A glycine, with no side chain to cover it, lies along an exposed strand of the target, a YbaB/EbfC DNA-binding family protein from Micrococcales. An 82-residue minibinder is modelled against this strand and the surface around it. All structures and changes in binding described here come from computation, not experiment.

Target: MRHDTDSTPEAAMPWPDSPADGEGVRPMDSPAQRVALDGGHVDVDVIDQHVETTVTINGRITLGIALTAAEAARLGEALTSAARAAYAVQAAQIDLEGVETVTDLYRTAQATGLPAAVLLEQAAR

Starting binder: MRRLLRFARRILEREGYELRGDELTPEDLRELGFTVLERPSPDSPEPMVAFVRPPGGPPTPEERAIIRAAMRYLERIFEALR

The glycine is target G64. The binder's second strand pairs with the target backbone at T62, G64 and A66, and its first and third helices lie on either side. Mutations are always in the binder, and each variant is built on and compared with the working design, the best one so far.

## Variant 1

In I11→G + R53→S + L74→Y + F78→I, the original I11, L74 and F78 rest on target T54, L63 and I65, respectively, and R53 pairs with the T62 backbone. The modelled interaction gets much weaker, and no reliable complex emerges. Disturbing the nonpolar packing of both helices may be responsible.

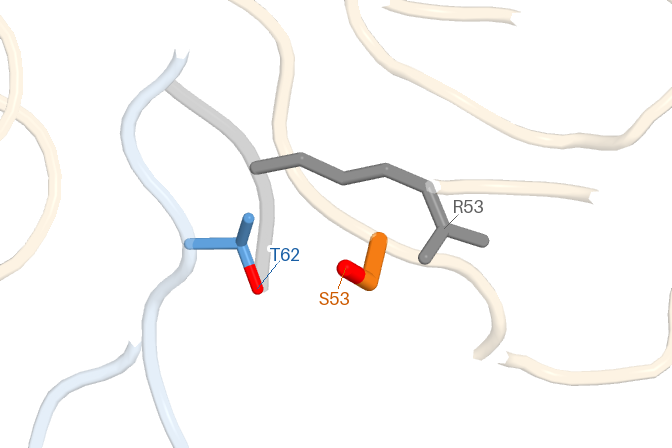
R53→S near target T62, with the old side chain gray, the new one orange and target residues blue. In every panel, a dashed line is a polar contact in that particular model; the text goes by what most predictions agree on, which may be fewer bonds.

## Variant 2

R10→H + A50→R + R53→F + E63→S alters a salt bridge to target E52 (R10), a contact with I65 (A50), the T62 pairing (R53) and a faint contact with R60 (E63). The modelled interaction weakens sharply, leaving the binder's placement uncertain. Arginine may be too large for the alanine's space, though it is not tested alone.

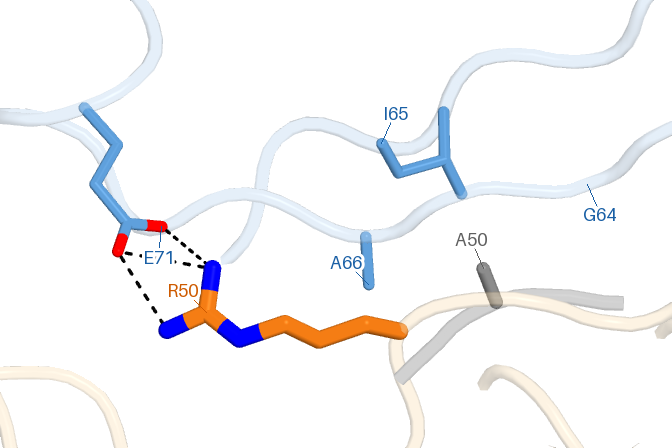
A50→R with target G64, I65, A66 and E71.

## Variant 3

F7→R + P55→G + F78→L + L81→I replaces the ring covering target E52, G64, I65 and A66, along with residues touching R60 (P55), I65 (F78) and the target helix at E71, R74 and L75 (L81). The result is a far weaker modelled interaction with no dependable pose. Burying a charge at position 7 is one plausible cause.

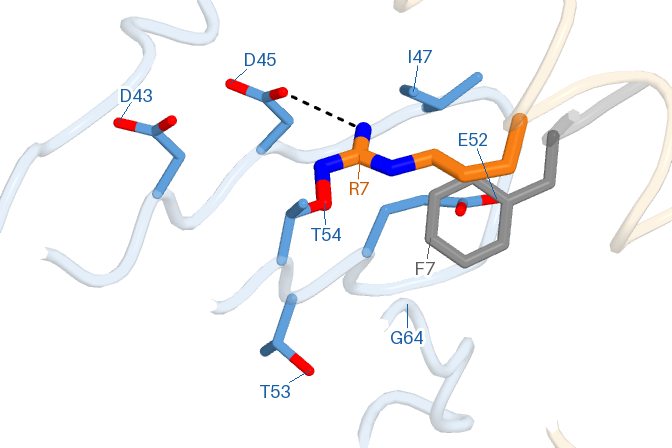
F7→R with target D45, I47, E52, T54 and G64.

## Variant 4

F7→E changes only the ring over target E52 and G64–A66. The modelled interaction gets much weaker, and the binder finds no convincing position. Glutamate probably both loses the nonpolar packing and is repelled by target E52.

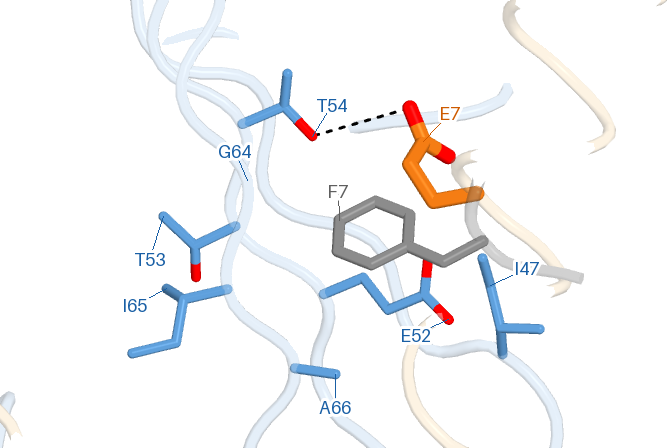
F7→E with target E52, T54, G64, I65 and A66.

## Variant 5

R10→Q + R53→L + P55→H + E63→F affects R10's contacts with target I47 and E52, the T62 pairing, and two residues beside target R60. A large weakening of the modelled interaction follows, without a trustworthy structure. Neutral glutamine cannot keep the salt bridge, which may contribute.

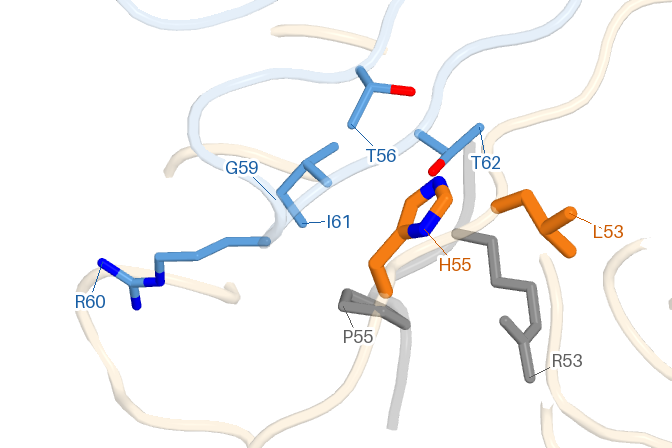
P55→H and R53→L with target R60, I61 and T62.

## Variant 6

In R10→M + A50→S + E63→W + Y73→L, the first two original residues contact target I47, E52 and I65, while the last two only graze R60 and L63. The modelled interaction is much weaker and the pose unresolved. Losing R10's charge or placing a hydroxyl against target I65 could each be costly.

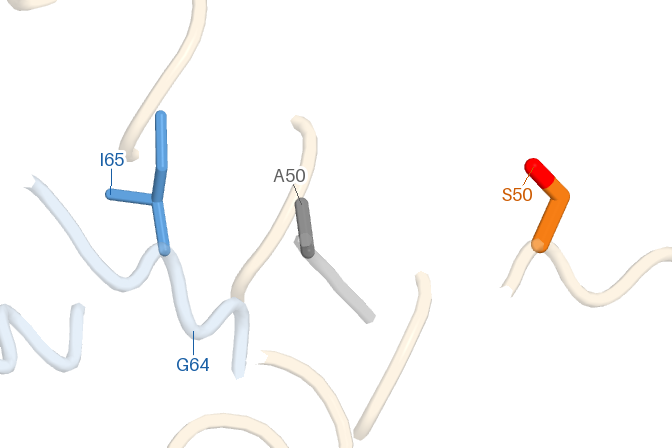
A50→S with target G64 and I65.

## Variant 7

R53→Y changes a strand residue that hydrogen-bonds to target T62 through its backbone. The modelled interaction gets far weaker. That bond survives, and binder E63 gains a salt bridge to target R60, while binder F51 loses its packing on target T62 and L63. These contacts do not clearly explain so large a drop.

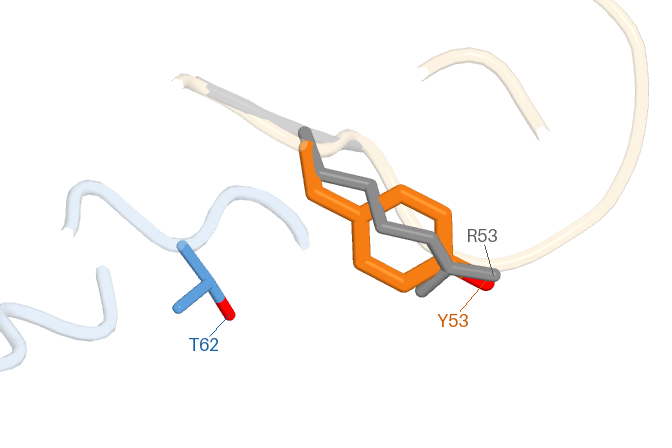
R53→Y beside target T62.

## Variant 8

F7→L + V49→I + F51→N + I77→L changes the ring over target G64, two strand residues paired with A66 and G64, and a marginal contact with I65. F51 also lies against target T62 and L63. The modelled interaction weakens greatly, and no pose is well supported. Removing both aromatic rings may leave too little packing around the glycine.

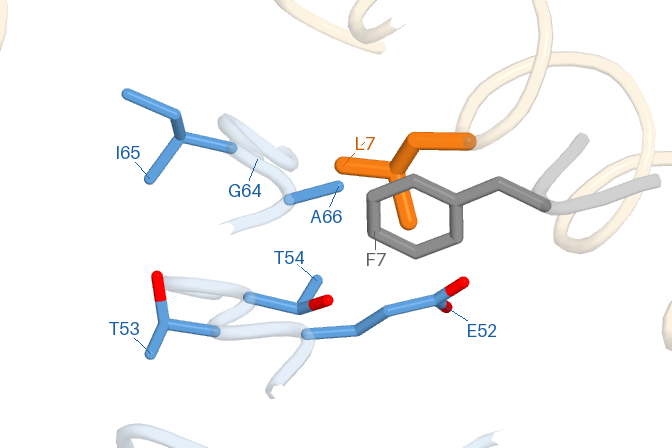
F7→L with target E52, T54, G64, I65 and A66.

## Variant 9

F7→L now appears alone, at the position covering target E52 and G64–A66. The modelled interaction gets weaker. Leucine keeps three of those neighbours but loses target A66, and new salt bridges from binder R3, R10 and E63 do not compensate. A flat ring probably covers the glycine better than a smaller, branched chain. The milder loss suggests that the other mutations add to the damage in variant 8.

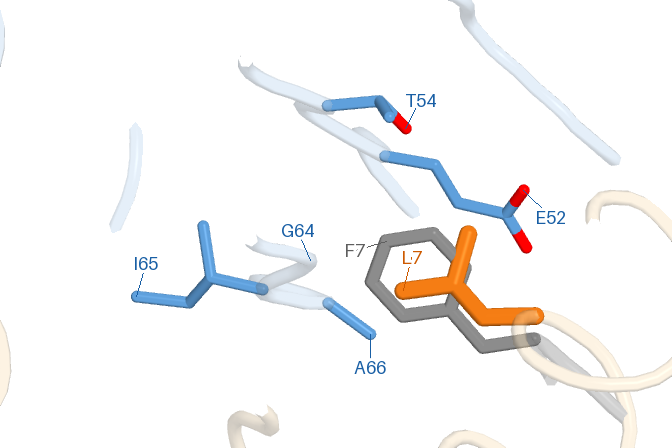
F7→L with target E52, T54, G64, I65 and A66.

## Variant 10

D43→S + S44→A + F51→Q + V52→M changes loop residues that form a salt bridge with target R74 and brush T68, and strand residues lying along target I61–G64. The modelled interaction becomes much weaker, with no settled arrangement. A polar side chain at position 51 may suit the paired strands poorly, but its effect is not isolated.

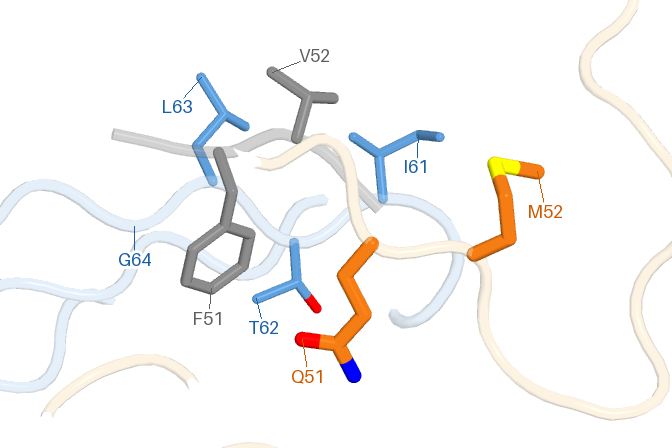
F51→Q and V52→M with target I61, T62, L63 and G64.

## Variant 11

R3→Q + F7→R + R10→K + R53→Q alters R3's contacts with target H50 and A66, the ring over G64, the salt bridge to E52 and the residue paired with T62. The modelled interaction weakens severely, and the complex is poorly defined. As in variant 3, arginine at position 7 is a reasonable suspect.

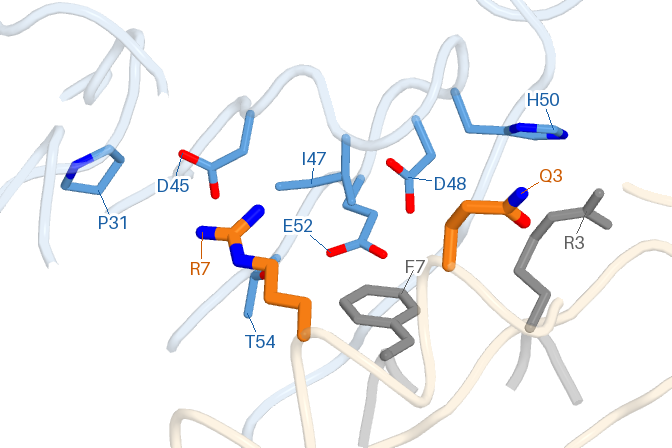
F7→R and R3→Q with target D45, I47, H50, E52 and T54.

## Variant 12

F7→L + F51→L + I66→Y + L81→V replaces both rings around target G64, an isoleucine touching I61, and the leucine against the target helix. The modelled interaction gets weaker. Binder L51 keeps its backbone bond to target G64 but loses its packing, Y66 hydrogen-bonds to target T62, and V81 stays on the helix. F7→L alone also weakens the prediction, so it may account for much of this result.

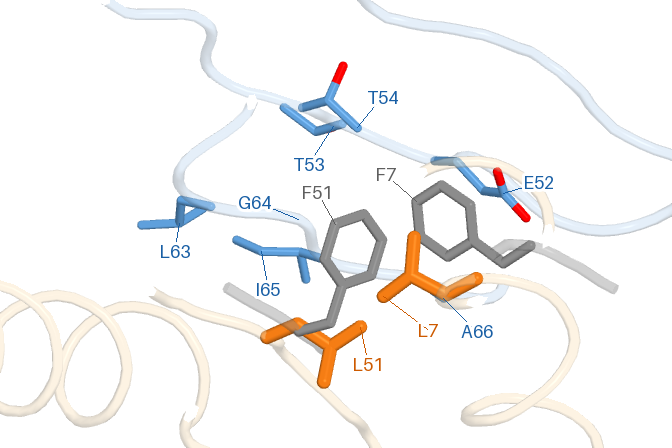
F7→L and F51→L with target E52, L63, G64, I65 and A66.

## Variant 13

R53→K exchanges one positive side chain for another at the backbone pairing with target T62. The modelled interaction gets stronger, and this becomes the working design. Lysine keeps the pairing and also packs on T62. Binder E15 gains a hydrogen bond to that threonine, E63 a salt bridge to target R60, and I67 a contact with target I61.

The E63 bridge and a loss of F51 packing occur with both lysine and tyrosine, so neither explains their opposite outcomes. Lysine's slender chain may simply fit beside the threonine better than a guanidinium group or a ring.

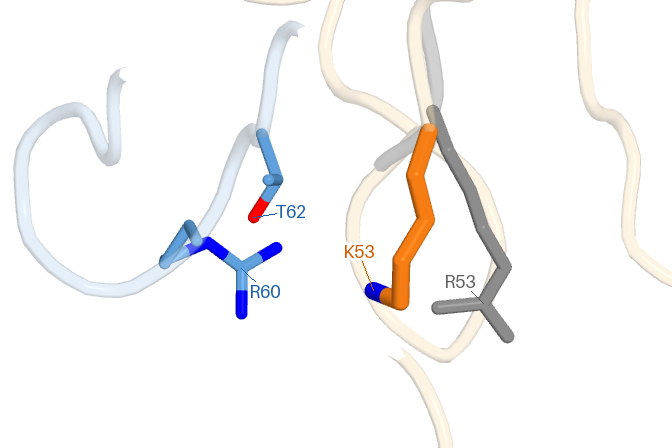
R53→K with target R60 and T62.

## Variant 14

F78→Y adds a hydroxyl to the ring resting on target I65. The modelled interaction is essentially unchanged, and the mutation is not kept. Tyrosine retains the packing and hydrogen-bonds to the backbone of target A66. Contacts lost elsewhere, including the salt bridge from binder E63 to target R60, may offset that gain.

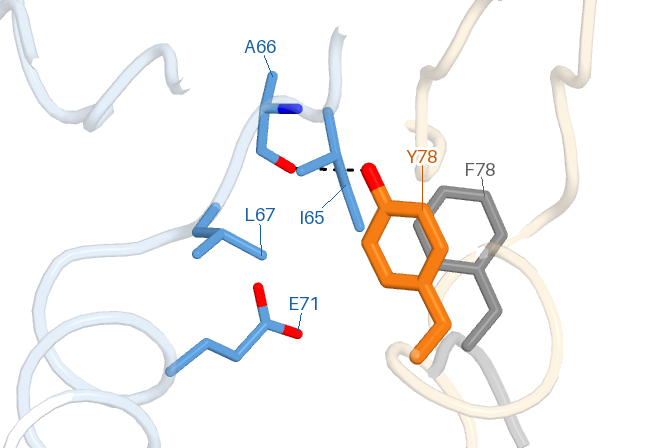
F78→Y with target I65, A66, L67 and E71.

## Variant 15

R3→T + F7→R + M48→R + L81→N changes a contact with target H50, the ring over G64, and two residues packed against E71 in the target helix. The modelled interaction gets much weaker, and no credible pose remains. Because F7 is again replaced by a charged residue, little can be inferred about the other mutations.

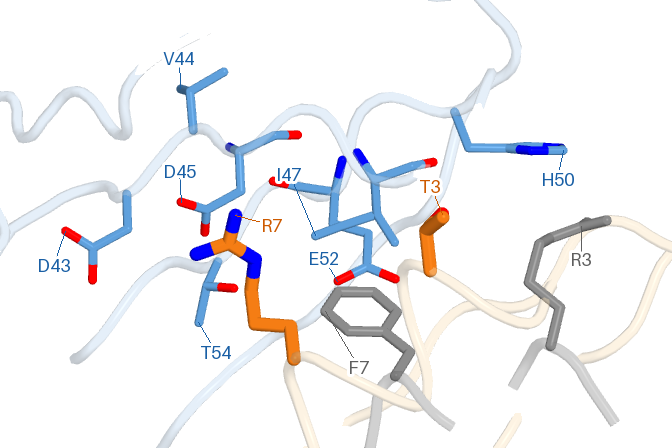
F7→R and R3→T with target D45, I47, H50, E52 and T54.

## Variant 16

In E13→L + E18→R + M48→R + F78→Y, the two glutamates have no stable target contact, M48 touches target E71, and F78 rests on I65. The modelled interaction gets stronger, and all four mutations enter the working design.

Binder R48 forms a salt bridge with target E71, R18 touches target D17, Y78 bonds to the A66 backbone, and L13 makes no lasting contact. The pose shifts, so that binder R14 reaches target D29 and P31 while the loop bonds to target E71 and R74 are lost. Since F78→Y alone is neutral, a better charge match to the acidic target is a plausible explanation, although no single mutation can be credited.

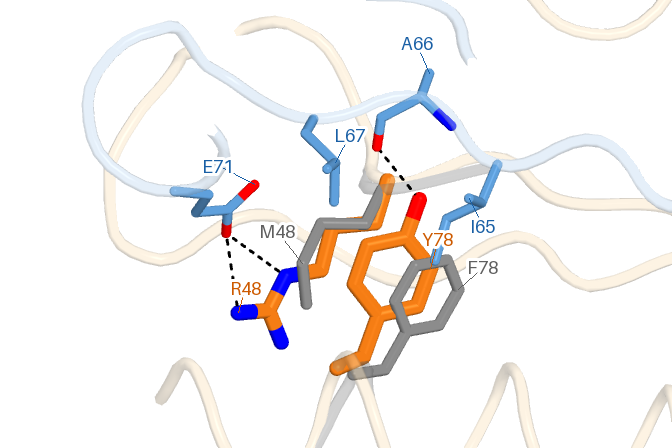
F78→Y and M48→R with target I65, A66, L67 and E71.

## Variant 17

F7→N replaces the ring that now covers target T54 as well as E52 and G64–A66. A far weaker modelled interaction results, with no reliable placement. Asparagine is small and polar but uncharged, which suggests that this position needs nonpolar bulk and that avoiding a charge is not enough.

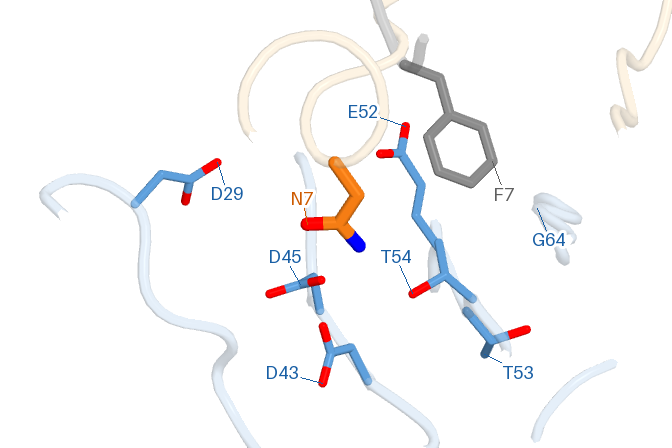
F7→N with target E52, T53, T54 and G64.

## Variant 18

R18→N + L19→E + K53→L + E63→Q changes the contact with target D17, a leucine with no persistent target contact, the lysine on T62, and the glutamate against R60 and I61. The modelled interaction weakens greatly, and the pose becomes uncertain. Losing the R60 salt bridge and the lysine's fit may both matter.

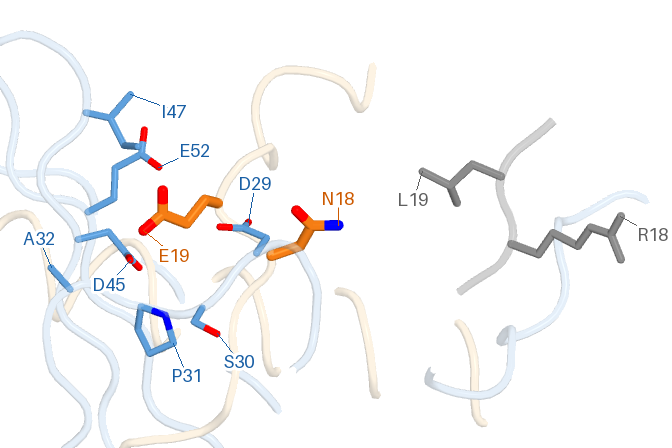
R18→N and L19→E with target D29, S30, P31 and D45.

## Final design

Variant 16 is the best overall, carrying E13→L + E18→R + M48→R + R53→K + F78→Y. Its modelled interaction is much stronger than that of the starting binder, and its interface is predicted with confidence.

Final binder: MRRLLRFARRILLREGYRLRGDELTPEDLRELGFTVLERPSPDSPEPRVAFVKPPGGPPTPEERAIIRAAMRYLERIYEALR

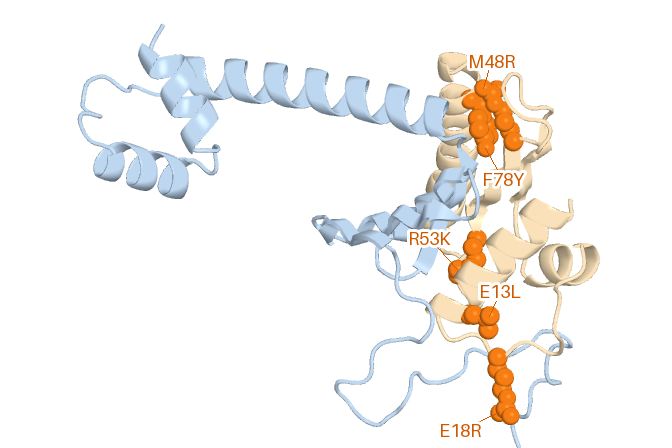
The final complex, with the target pale blue, the binder pale orange and side chains that differ from the start as orange spheres.

## What the predictions favor

The predictions favor a binder strand whose positions 49, 51 and 53 pair with the backbone of target A66, G64 and T62. Single mutations give the firmest side-chain preferences. At position 7, over the glycine, phenylalanine is preferred, leucine is worse, and glutamate or asparagine is far worse. At position 53, lysine is preferred to arginine, and tyrosine is strongly disfavored. Position 78 accepts either phenylalanine or tyrosine.

Other preferences rest on the modelled contacts and on combined mutations. Nonpolar residues at binder positions 50, 66, 67, 70, 74 and 77 cover target I61, L63 and I65, with F51 on target G64 and L81 against the target helix. Around them, binder R10 and R14 face the acidic target D29, D43, D45 and E52, binder R48 meets target E71, and binder E63 meets target R60. The predictions favor keeping these charge pairs at the rim and avoiding polar replacements for the rings at the centre.